# Reading an antibody interface with a DUF4160 domain-containing protein

The starting design is an antibody Fv that sits against a largely helical stretch of its target, a DUF4160 domain-containing protein. All structures and binding outcomes here are computed, not measured.

Target: MPTVLRVGGYRFFFYSMEGNEPSHIHVESGENVAKYWLEPVSLAMNDGFRSHELTKLRMLVIEHKNTFREAWDAHFGS

Starting design: VH: QVQLVQSGAEVKKPGSSVKVSCKASGGSLRDSLVSWVRQAPGQGLEWMGGIIPADDKTNYAQKFQGRVTITADESTSTAYMELSSLRSEDTAVYYCARDDLLNLPGAVGFDVWGQGTLVTVSS VL: AIRMTQSPSSVSASVGDRVTITCRASQGKNIDLAWYQQKPGRAPKLLISTDSIRQSGVPSRFSGGGSGRGFTLTISSLQLEDFATYYCQQYYLMQFTFGQGTKVEIK

In silico complex, binder last:
């Protein structure tokens, strides 16, 4: 599970076996995990994060969208 | 050191519209949740709606849906709130406030407020 | 929409008293709650975010507690400068709701 970015205690990553879905990024902190689509950026799944924290994470995904998309394309075969 | 400076007081007639501005200095509103909150004389705080300028996402309180429009201009670091079909009950102080969404590991809340804009609606 | 019920609506207390203000949501789970202090003629000031996180410069006598649907703001030893109105405010799915306020009057 390659790590793409670490910031503010959050780890952004993708699973090696998810090539069939639209581009996305997972984020974890402690036992909390969420998933965001990249095109456009929107919440796909949440396990444990509070609502305001999910809004902050969406902003982080927007800020780093190009980095996440480039890493996705490099891993899953653009 | 971000400050929010609002436009001046206004007196309006019923049925008209008002547009209040909120300019940020010492920083940007791009990555903030910018909200408008009003307070009628002797009353509590009432959230009207907000915008996240970075992705142009807006949301409005149900009470104001259809009468309020919130916008932002990133080039001038200014947010706007327009309230239409004004009634005497809309007489209030209107505040803008921001929640810095990239302040990590941040927490909910409006940590910076404008000075307030009095809007008086009189027949 | 989540409604916030704040109590009491007012309280008179003496310097040094412990004051507790409660805020209850009409529905629970994953609610983020903040507390504000407002003095007459001034904009609100954020005191407590995310239920219990005290903001920088806020005295340690202010504490937030609770979770789910029931939240408290406690002033452990009331001071003269604490005369103000206090509001809770919830956040859920980009909606905000304020409680109706609690006026704290110093005897």
């Amino acid at each position: 599970m390659p790590t793409v970015l670490r910031v503010g205690g959050y780890r952004f990553f993708f699973y090696s076996m998810e090539g069939n879905e639209p581009s996305h990024i997972h984020v974890e902190s402690g036992e909390n995990v969420a998933k965001y689509w990249l095109e456009p950026v929107s919440l796909a799944m949440n396990d444990g994060f509070r609502s305001h924290e999910l809004t902050k994470l969406r902003m982080l995904v927007i800020e780093h969208k190009n980095t996440f998309r480039e890493a996705w394309d490099a891993h899953f075969g653009s | 050191q971000v400050q929010l400076v609002q436009s001046g007081a206004e007196v309006k007639k019923p049925g008209s519209s008002v547009k209040v501005s909120c300019k940020a200095s010492g920083g940007s509103l791009r990555d903030s949740l910018v909200s408008w909150v009003r307070q009628a004389p002797g009353q509590g705080l009432e959230w009207m709606g907000g915008i996240i300028p970075a992705d142009d996402k807006t949301n409005y309180a149900q009470k104001f849906q259809g009468r309020v429009t919130i916008t932002a201009d990133e080039s001038t670091s200014t947010a706007y709130m327009e309230l239409s079909s004004l009634r005497s009950e809309d007489t209030a102080v209107y505040y803008c406030a921001r929640d810095d969404l990239l302040n990590l590991p941040g927490a909910v809340g409006f940590d910076v407020w404008g000075q307030g804009t009095l809007v008086t609606v009189s027949s | 929409a989540i409604r916030m019920t704040q109590s009491p609506s007012s309280v008179s207390a003496s310097v040094g008293d412990r004051v507790t203000i409660t805020c209850r949501a009409s529905q629970g789970k994953n609610i983020d709650l903040a507390w504000y202090q407002q003095k007459p003629g001034r904009a609100p000031k954020l005191l407590i975010s995310t239920d219990s996180i005290r903001q920088s410069g806020v005295p340690s006598r202010f504490s937030g507690g609770g979770s789910g649907r029931g939240f408290t703001l406690t002033i452990s030893s009331l001071q003269l400068e604490d005369f103000a109105t206090y509001y809770c405010q919830q956040y859920y799915l980009m909606q905000f709701t304020f409680g109706q306020g609690t006026k704290v009057e110093i005897k």

Binder residues are marked HC (heavy chain) or LC (light chain) and numbered sequentially along each chain. Unmarked residues belong to the target.

HC Leu101 and HC Leu102 together cover Thr55, Lys56, Met59, Leu60 and Glu63, while HC Asp55 forms a salt bridge with Arg58. HC Asp99 and LC Tyr91 meet at His52, and the light chain also reaches Arg50 and Ser51.

## HC Asp31 to Phe, HC Ala107 to Glu

Does this pair of replacements improve, impair or maintain binding? It likely improves it, and both are carried forward.

HC Asp31 holds a negative charge near the similarly charged Glu63. Phenylalanine removes that charge and lies against Met59, Ile62 and Glu63. HC Glu107 makes a backbone hydrogen bond with Lys56, which alanine only grazes. Either change could explain the gain.

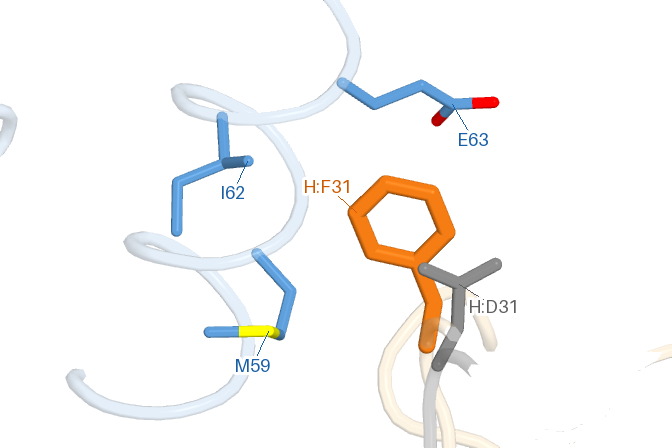
HC Asp31 to Phe beside Met59, Ile62 and Glu63, with the old side chain gray, the new one orange and target residues blue. The close-ups each come from a single predicted structure, whose polar contacts are dashed; some don't hold up in repeat predictions, and the text doesn't count them.

## HC Leu104 to Ile, LC Tyr92 to Ile, LC Leu93 to Val

If these were the only differences from the best design so far, would binding remain the same? Yes, roughly, according to the prediction, and they are not kept.

HC Ile104 loses leucine's backbone hydrogen bond with Lys56. LC position 92 stays marginal, and LC Val93 preserves the backbone bond with Ser51, as main-chain contacts often can.

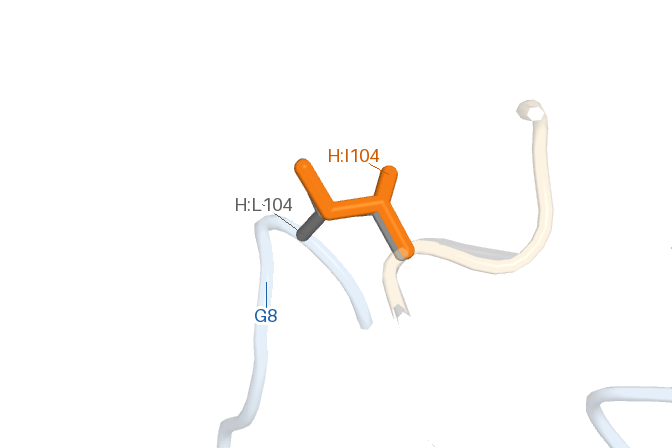
HC Leu104 to Ile, shown with Gly8.

## HC Asp99 to Glu, LC Tyr92 to Glu, LC Met94 to Tyr

What happens to binding in this mutant? It likely goes up, making this the best design so far.

HC Glu99 retains the hydrogen bond to His52 and the salt bridge with Lys56, and its longer side chain also rests against His52. LC Tyr94 settles against Ser51, whereas methionine only brushes Thr55. LC Glu92 remains peripheral. The added packing may help, but the credit cannot be divided.

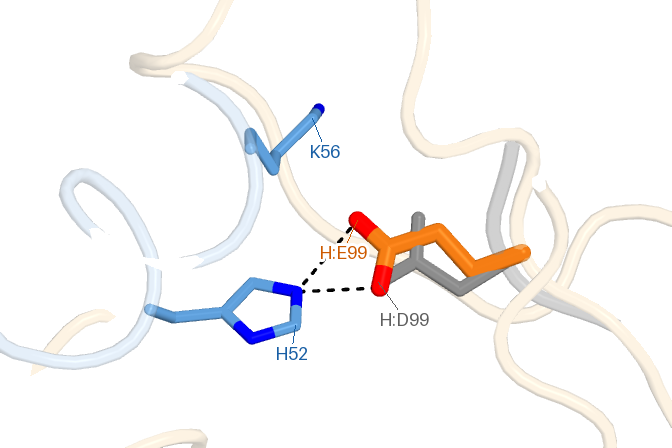
HC Asp99 to Glu beside His52 and Lys56.

## HC Lys57 to Thr

How would you rate this replacement for binding? Neutral, most likely, so lysine stays.

Threonine removes a positive charge near Arg58 but makes little contact itself. Perhaps that repulsion is too weak to matter.

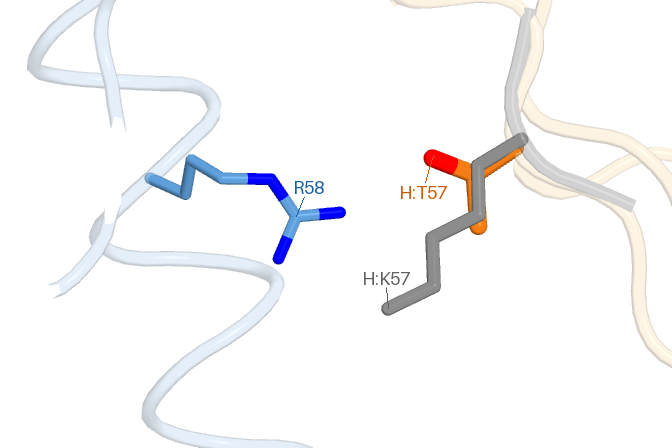
HC Lys57 to Thr near Arg58.

## HC Glu99 to Ile, HC Asp100 to Ser, LC Leu93 to Ile

True or false: these replacements boost affinity? False; predicted affinity falls sharply, and the mutant is dropped.

HC Ile99 can supply neither glutamate's hydrogen bond to His52 nor its salt bridge with Lys56. HC Ser100 gains a backbone bond with Lys56 and LC Ile93 keeps the one with Ser51, leaving the lost glutamate as the leading suspect.

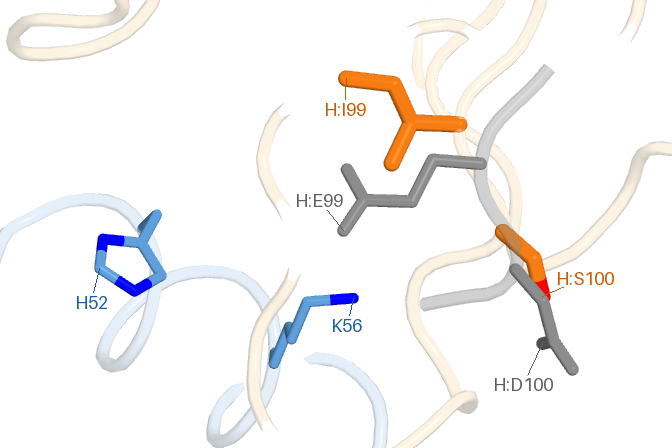
HC Glu99 to Ile and HC Asp100 to Ser, with His52 and Lys56.

## HC Leu102 to Phe

If we introduce this ring, should we expect the binder to improve? No, expect a decline; leucine is retained.

Both side chains touch Met59, Leu60 and Glu63. Nearby, however, HC Pro105 loses Leu60 and HC Gly106 loses its bond with Tyr10, suggesting that the extra bulk shifts the loop.

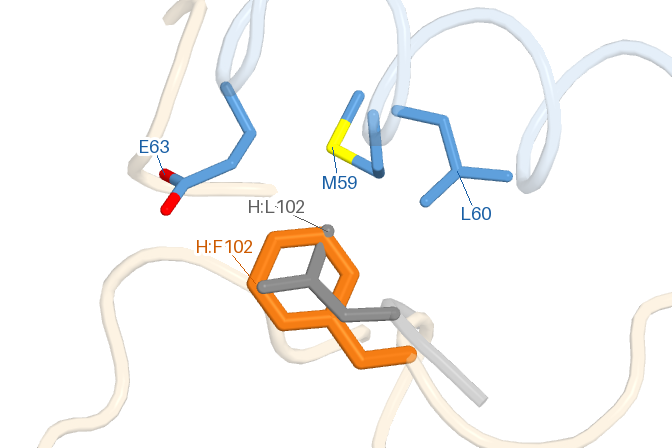
HC Leu102 to Phe against Met59, Leu60 and Glu63.

## HC Glu99 to Asp, HC Asn103 to Asp, LC Tyr91 to Gly

Would you estimate that this trio improves, impairs or maintains binding? It likely impairs it severely, and none is kept.

The shorter HC Asp99 still pairs with Lys56 but lets go of His52. HC Asp103 loses asparagine's hydrogen bond to Lys56, and LC Gly91 has no ring to lay against His52. Releasing that histidine from both chains plausibly contributes.

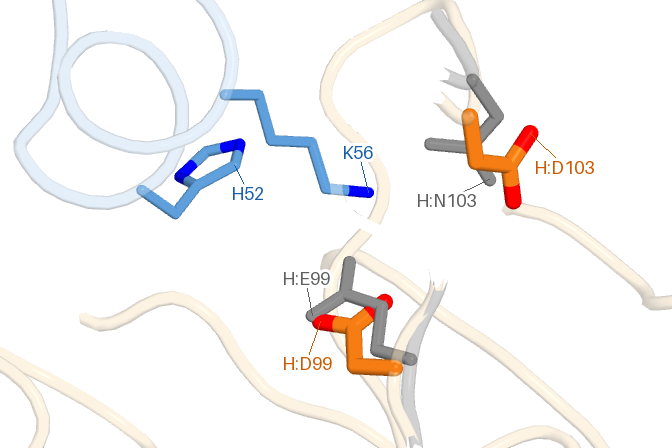
HC Glu99 to Asp and HC Asn103 to Asp, with His52 and Lys56.

## HC Phe31 to Tyr, LC Tyr91 to Ala

With only these two changes, would binding remain the same? No, it is predicted to decrease, so both are discarded.

HC Tyr31 keeps Met59 and Glu63 but loses Ile62. LC Ala91 still touches His52, though it offers much less surface than tyrosine. Either could be responsible.

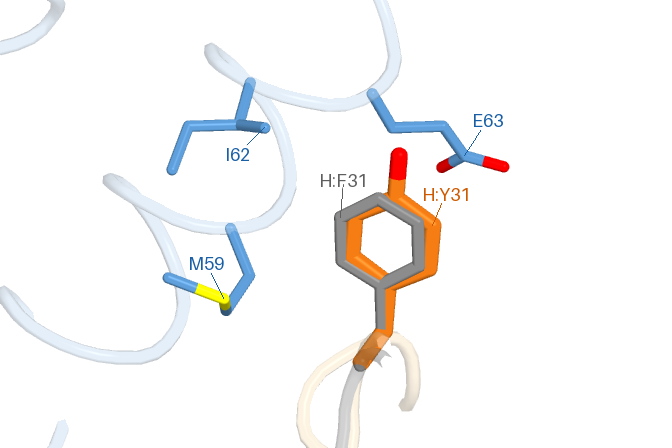
HC Phe31 to Tyr beside Met59, Ile62 and Glu63.

## HC Gly106 to Arg

What happens to binding with arginine here? It likely stays put, and glycine remains.

The backbone bond with Tyr10 gives way to packing against Glu53, while the new positive charge approaches Arg50. Gains and costs may cancel.

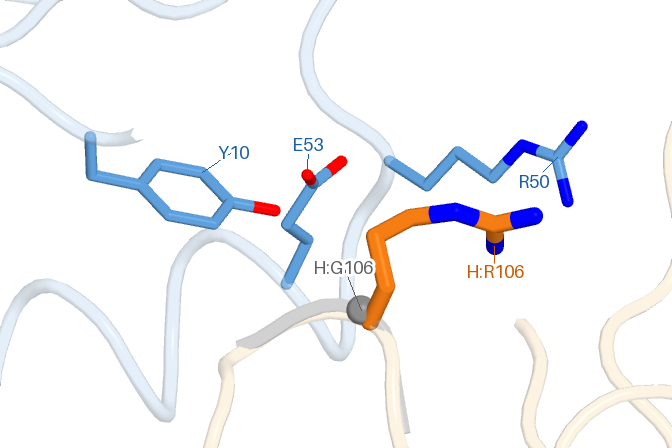
HC Gly106 to Arg among Tyr10, Arg50 and Glu53.

## HC Pro105 to Leu, HC Gly106 to Asp, LC Asn30 to Gln

How does this combination rate for binding? Most likely neutral, and it is not adopted.

HC Leu105 keeps proline's contacts with Tyr10 and Leu60, trading Leu57 for Lys56. HC Asp106 gives up the Tyr10 bond, while LC Gln30 makes fuller contact with Arg50. These positions appear fairly accommodating.

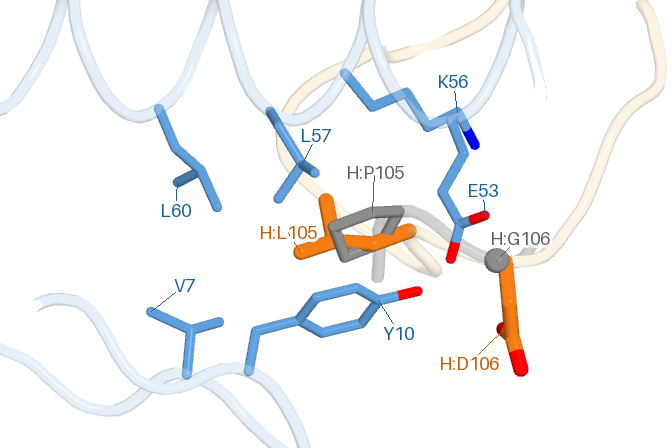
HC Pro105 to Leu and HC Gly106 to Asp, with Tyr10, Glu53, Lys56, Leu57 and Leu60.

## LC Tyr91 to Lys

True or false: lysine here raises affinity? False; modelled affinity goes down, so tyrosine stays.

The aromatic ring rests on His52, whereas lysine hardly engages it. This isolated replacement suggests that the ring matters, consistent with the glycine and alanine mutants.

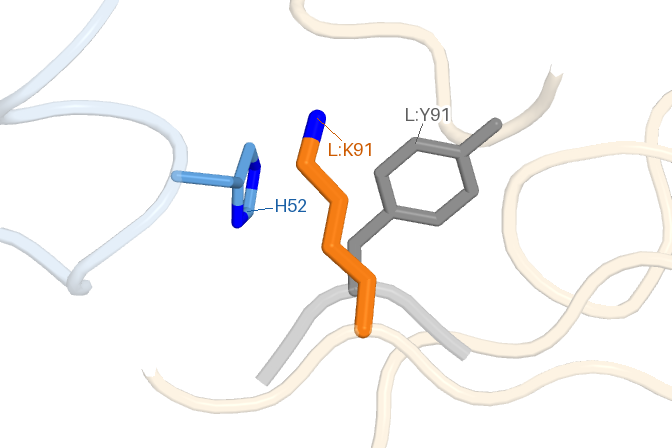
LC Tyr91 to Lys beside His52.

## HC Asp55 to Asn, HC Leu101 to Val

Should we expect improvement from this pair? No, expect a steep decline; neither is kept.

HC Asp55 pairs with Arg58, and HC Leu101 lies against Lys56 and Met59. Asparagine removes the charge and valine shortens the reach, but the mutant cannot be placed reliably on the target, so its contacts are unknown.

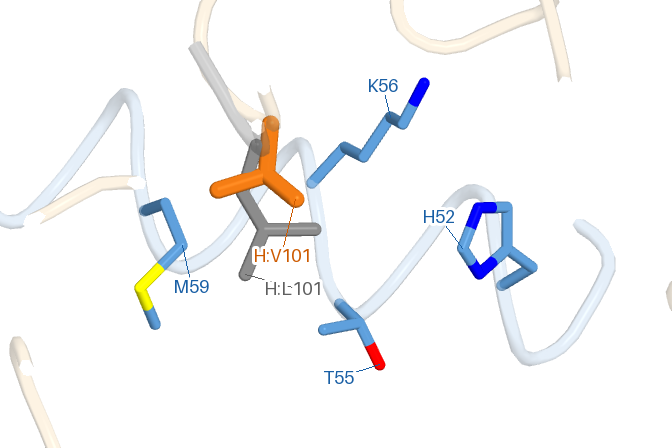
HC Leu101 to Val, shown with His52, Thr55, Lys56 and Met59.

## HC Leu101 to Tyr, HC Gly106 to Lys

Do these replacements improve, impair or maintain binding? They likely impair it greatly and are set aside.

HC Tyr101 adds Thr55 to leucine's contacts. HC Lys106 trades the backbone bond with Tyr10 for packing against Gly9 and Tyr10 and a hydrogen bond to Ser29. Yet HC Glu99 loses its packing with His52, and HC Leu104 its bond with Lys56. The larger residues may displace the loop.

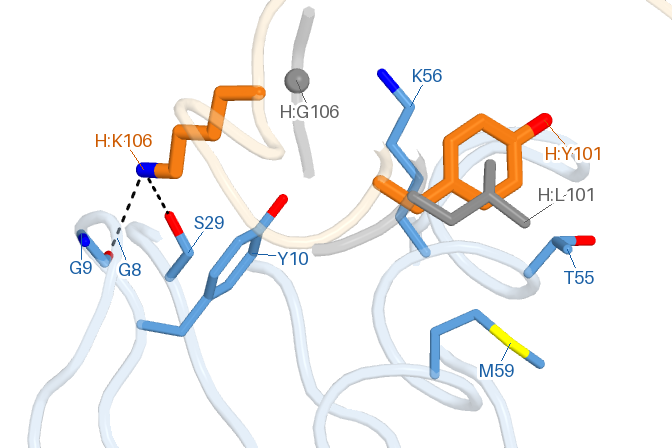
HC Leu101 to Tyr and HC Gly106 to Lys, with Gly9, Tyr10, Ser29, Thr55, Lys56 and Met59.

## HC Glu107 to Asp, LC Phe96 to Arg

If only these differed from the best design so far, would binding hold steady? No, a large decrease is predicted, and both are dropped.

HC Asp107 preserves the backbone bond with Lys56. LC Arg96 loses phenylalanine's contact with His52, and HC Glu99 loses its hold on both His52 and Lys56. Arginine may disrupt this cluster, though it is not tested alone.

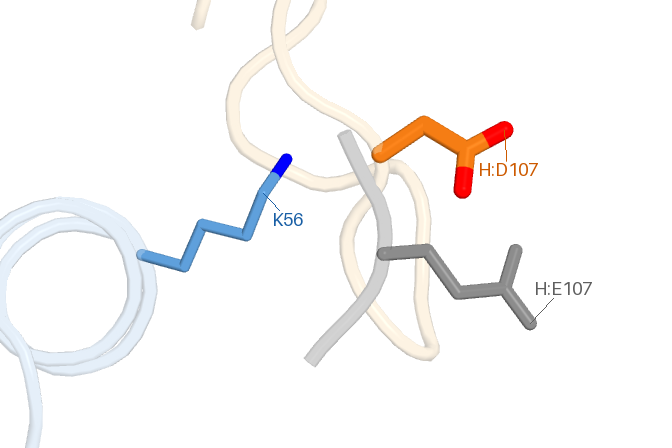
HC Glu107 to Asp beside Lys56.

## LC Lys29 to Val

What happens to binding in the valine mutant? It likely goes up, and the replacement is kept.

Neither residue touches the target consistently, so direct contacts do not explain the gain. LC Asn30 and HC Gly106 newly engage Arg50, and HC Asn103 gains a backbone bond with Lys56, suggesting an indirect effect on how the loops sit.

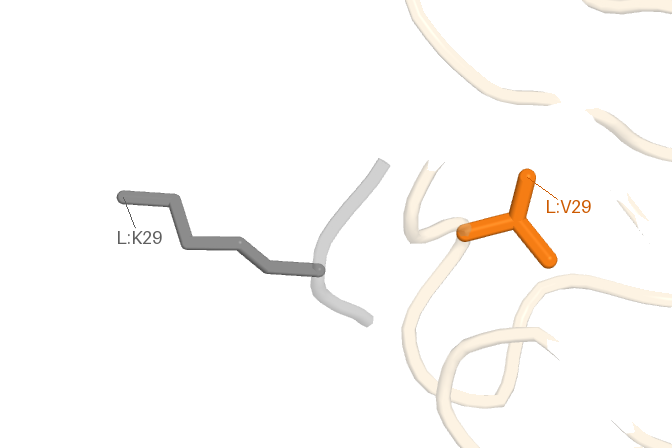
LC Lys29 to Val, with the old binder laid onto the new pose and no target residue close enough to draw.

## What does this target want from a binder?

The best design overall carries HC Phe31, HC Glu99, HC Glu107, LC Val29, LC Glu92 and LC Tyr94, and is predicted to bind far better than the start, with a confidently modelled interface.

Final design: VH: QVQLVQSGAEVKKPGSSVKVSCKASGGSLRFSLVSWVRQAPGQGLEWMGGIIPADDKTNYAQKFQGRVTITADESTSTAYMELSSLRSEDTAVYYCAREDLLNLPGEVGFDVWGQGTLVTVSS VL: AIRMTQSPSSVSASVGDRVTITCRASQGVNIDLAWYQQKPGRAPKLLISTDSIRQSGVPSRFSGGGSGRGFTLTISSLQLEDFATYYCQQYELYQFTFGQGTKVEIK

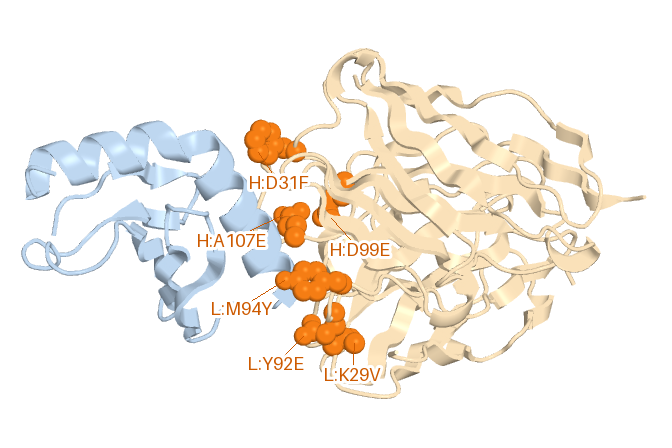
The final complex, with the target pale blue, the binder pale orange and side chains that differ from the start as orange spheres.

The predictions favor surrounding His52 with aromatic rings at LC positions 91 and 96, plus a glutamate at HC position 99 that also reaches Lys56. Backbone bonds from the same heavy-chain loop hold Lys56 as well. Around Met59 they favor nonpolar side chains: phenylalanine at HC position 31 and leucines at HC positions 101 and 102. Aspartates at HC position 55 and LC position 32 complement Arg58 and Arg50.

They disfavor stripping contacts from His52, putting positive residues in place of its aromatic partners, and enlarging the two leucines into rings. Many of these preferences rest on combined replacements; those for HC Leu102, LC Tyr91 and LC Val29 have support from single ones.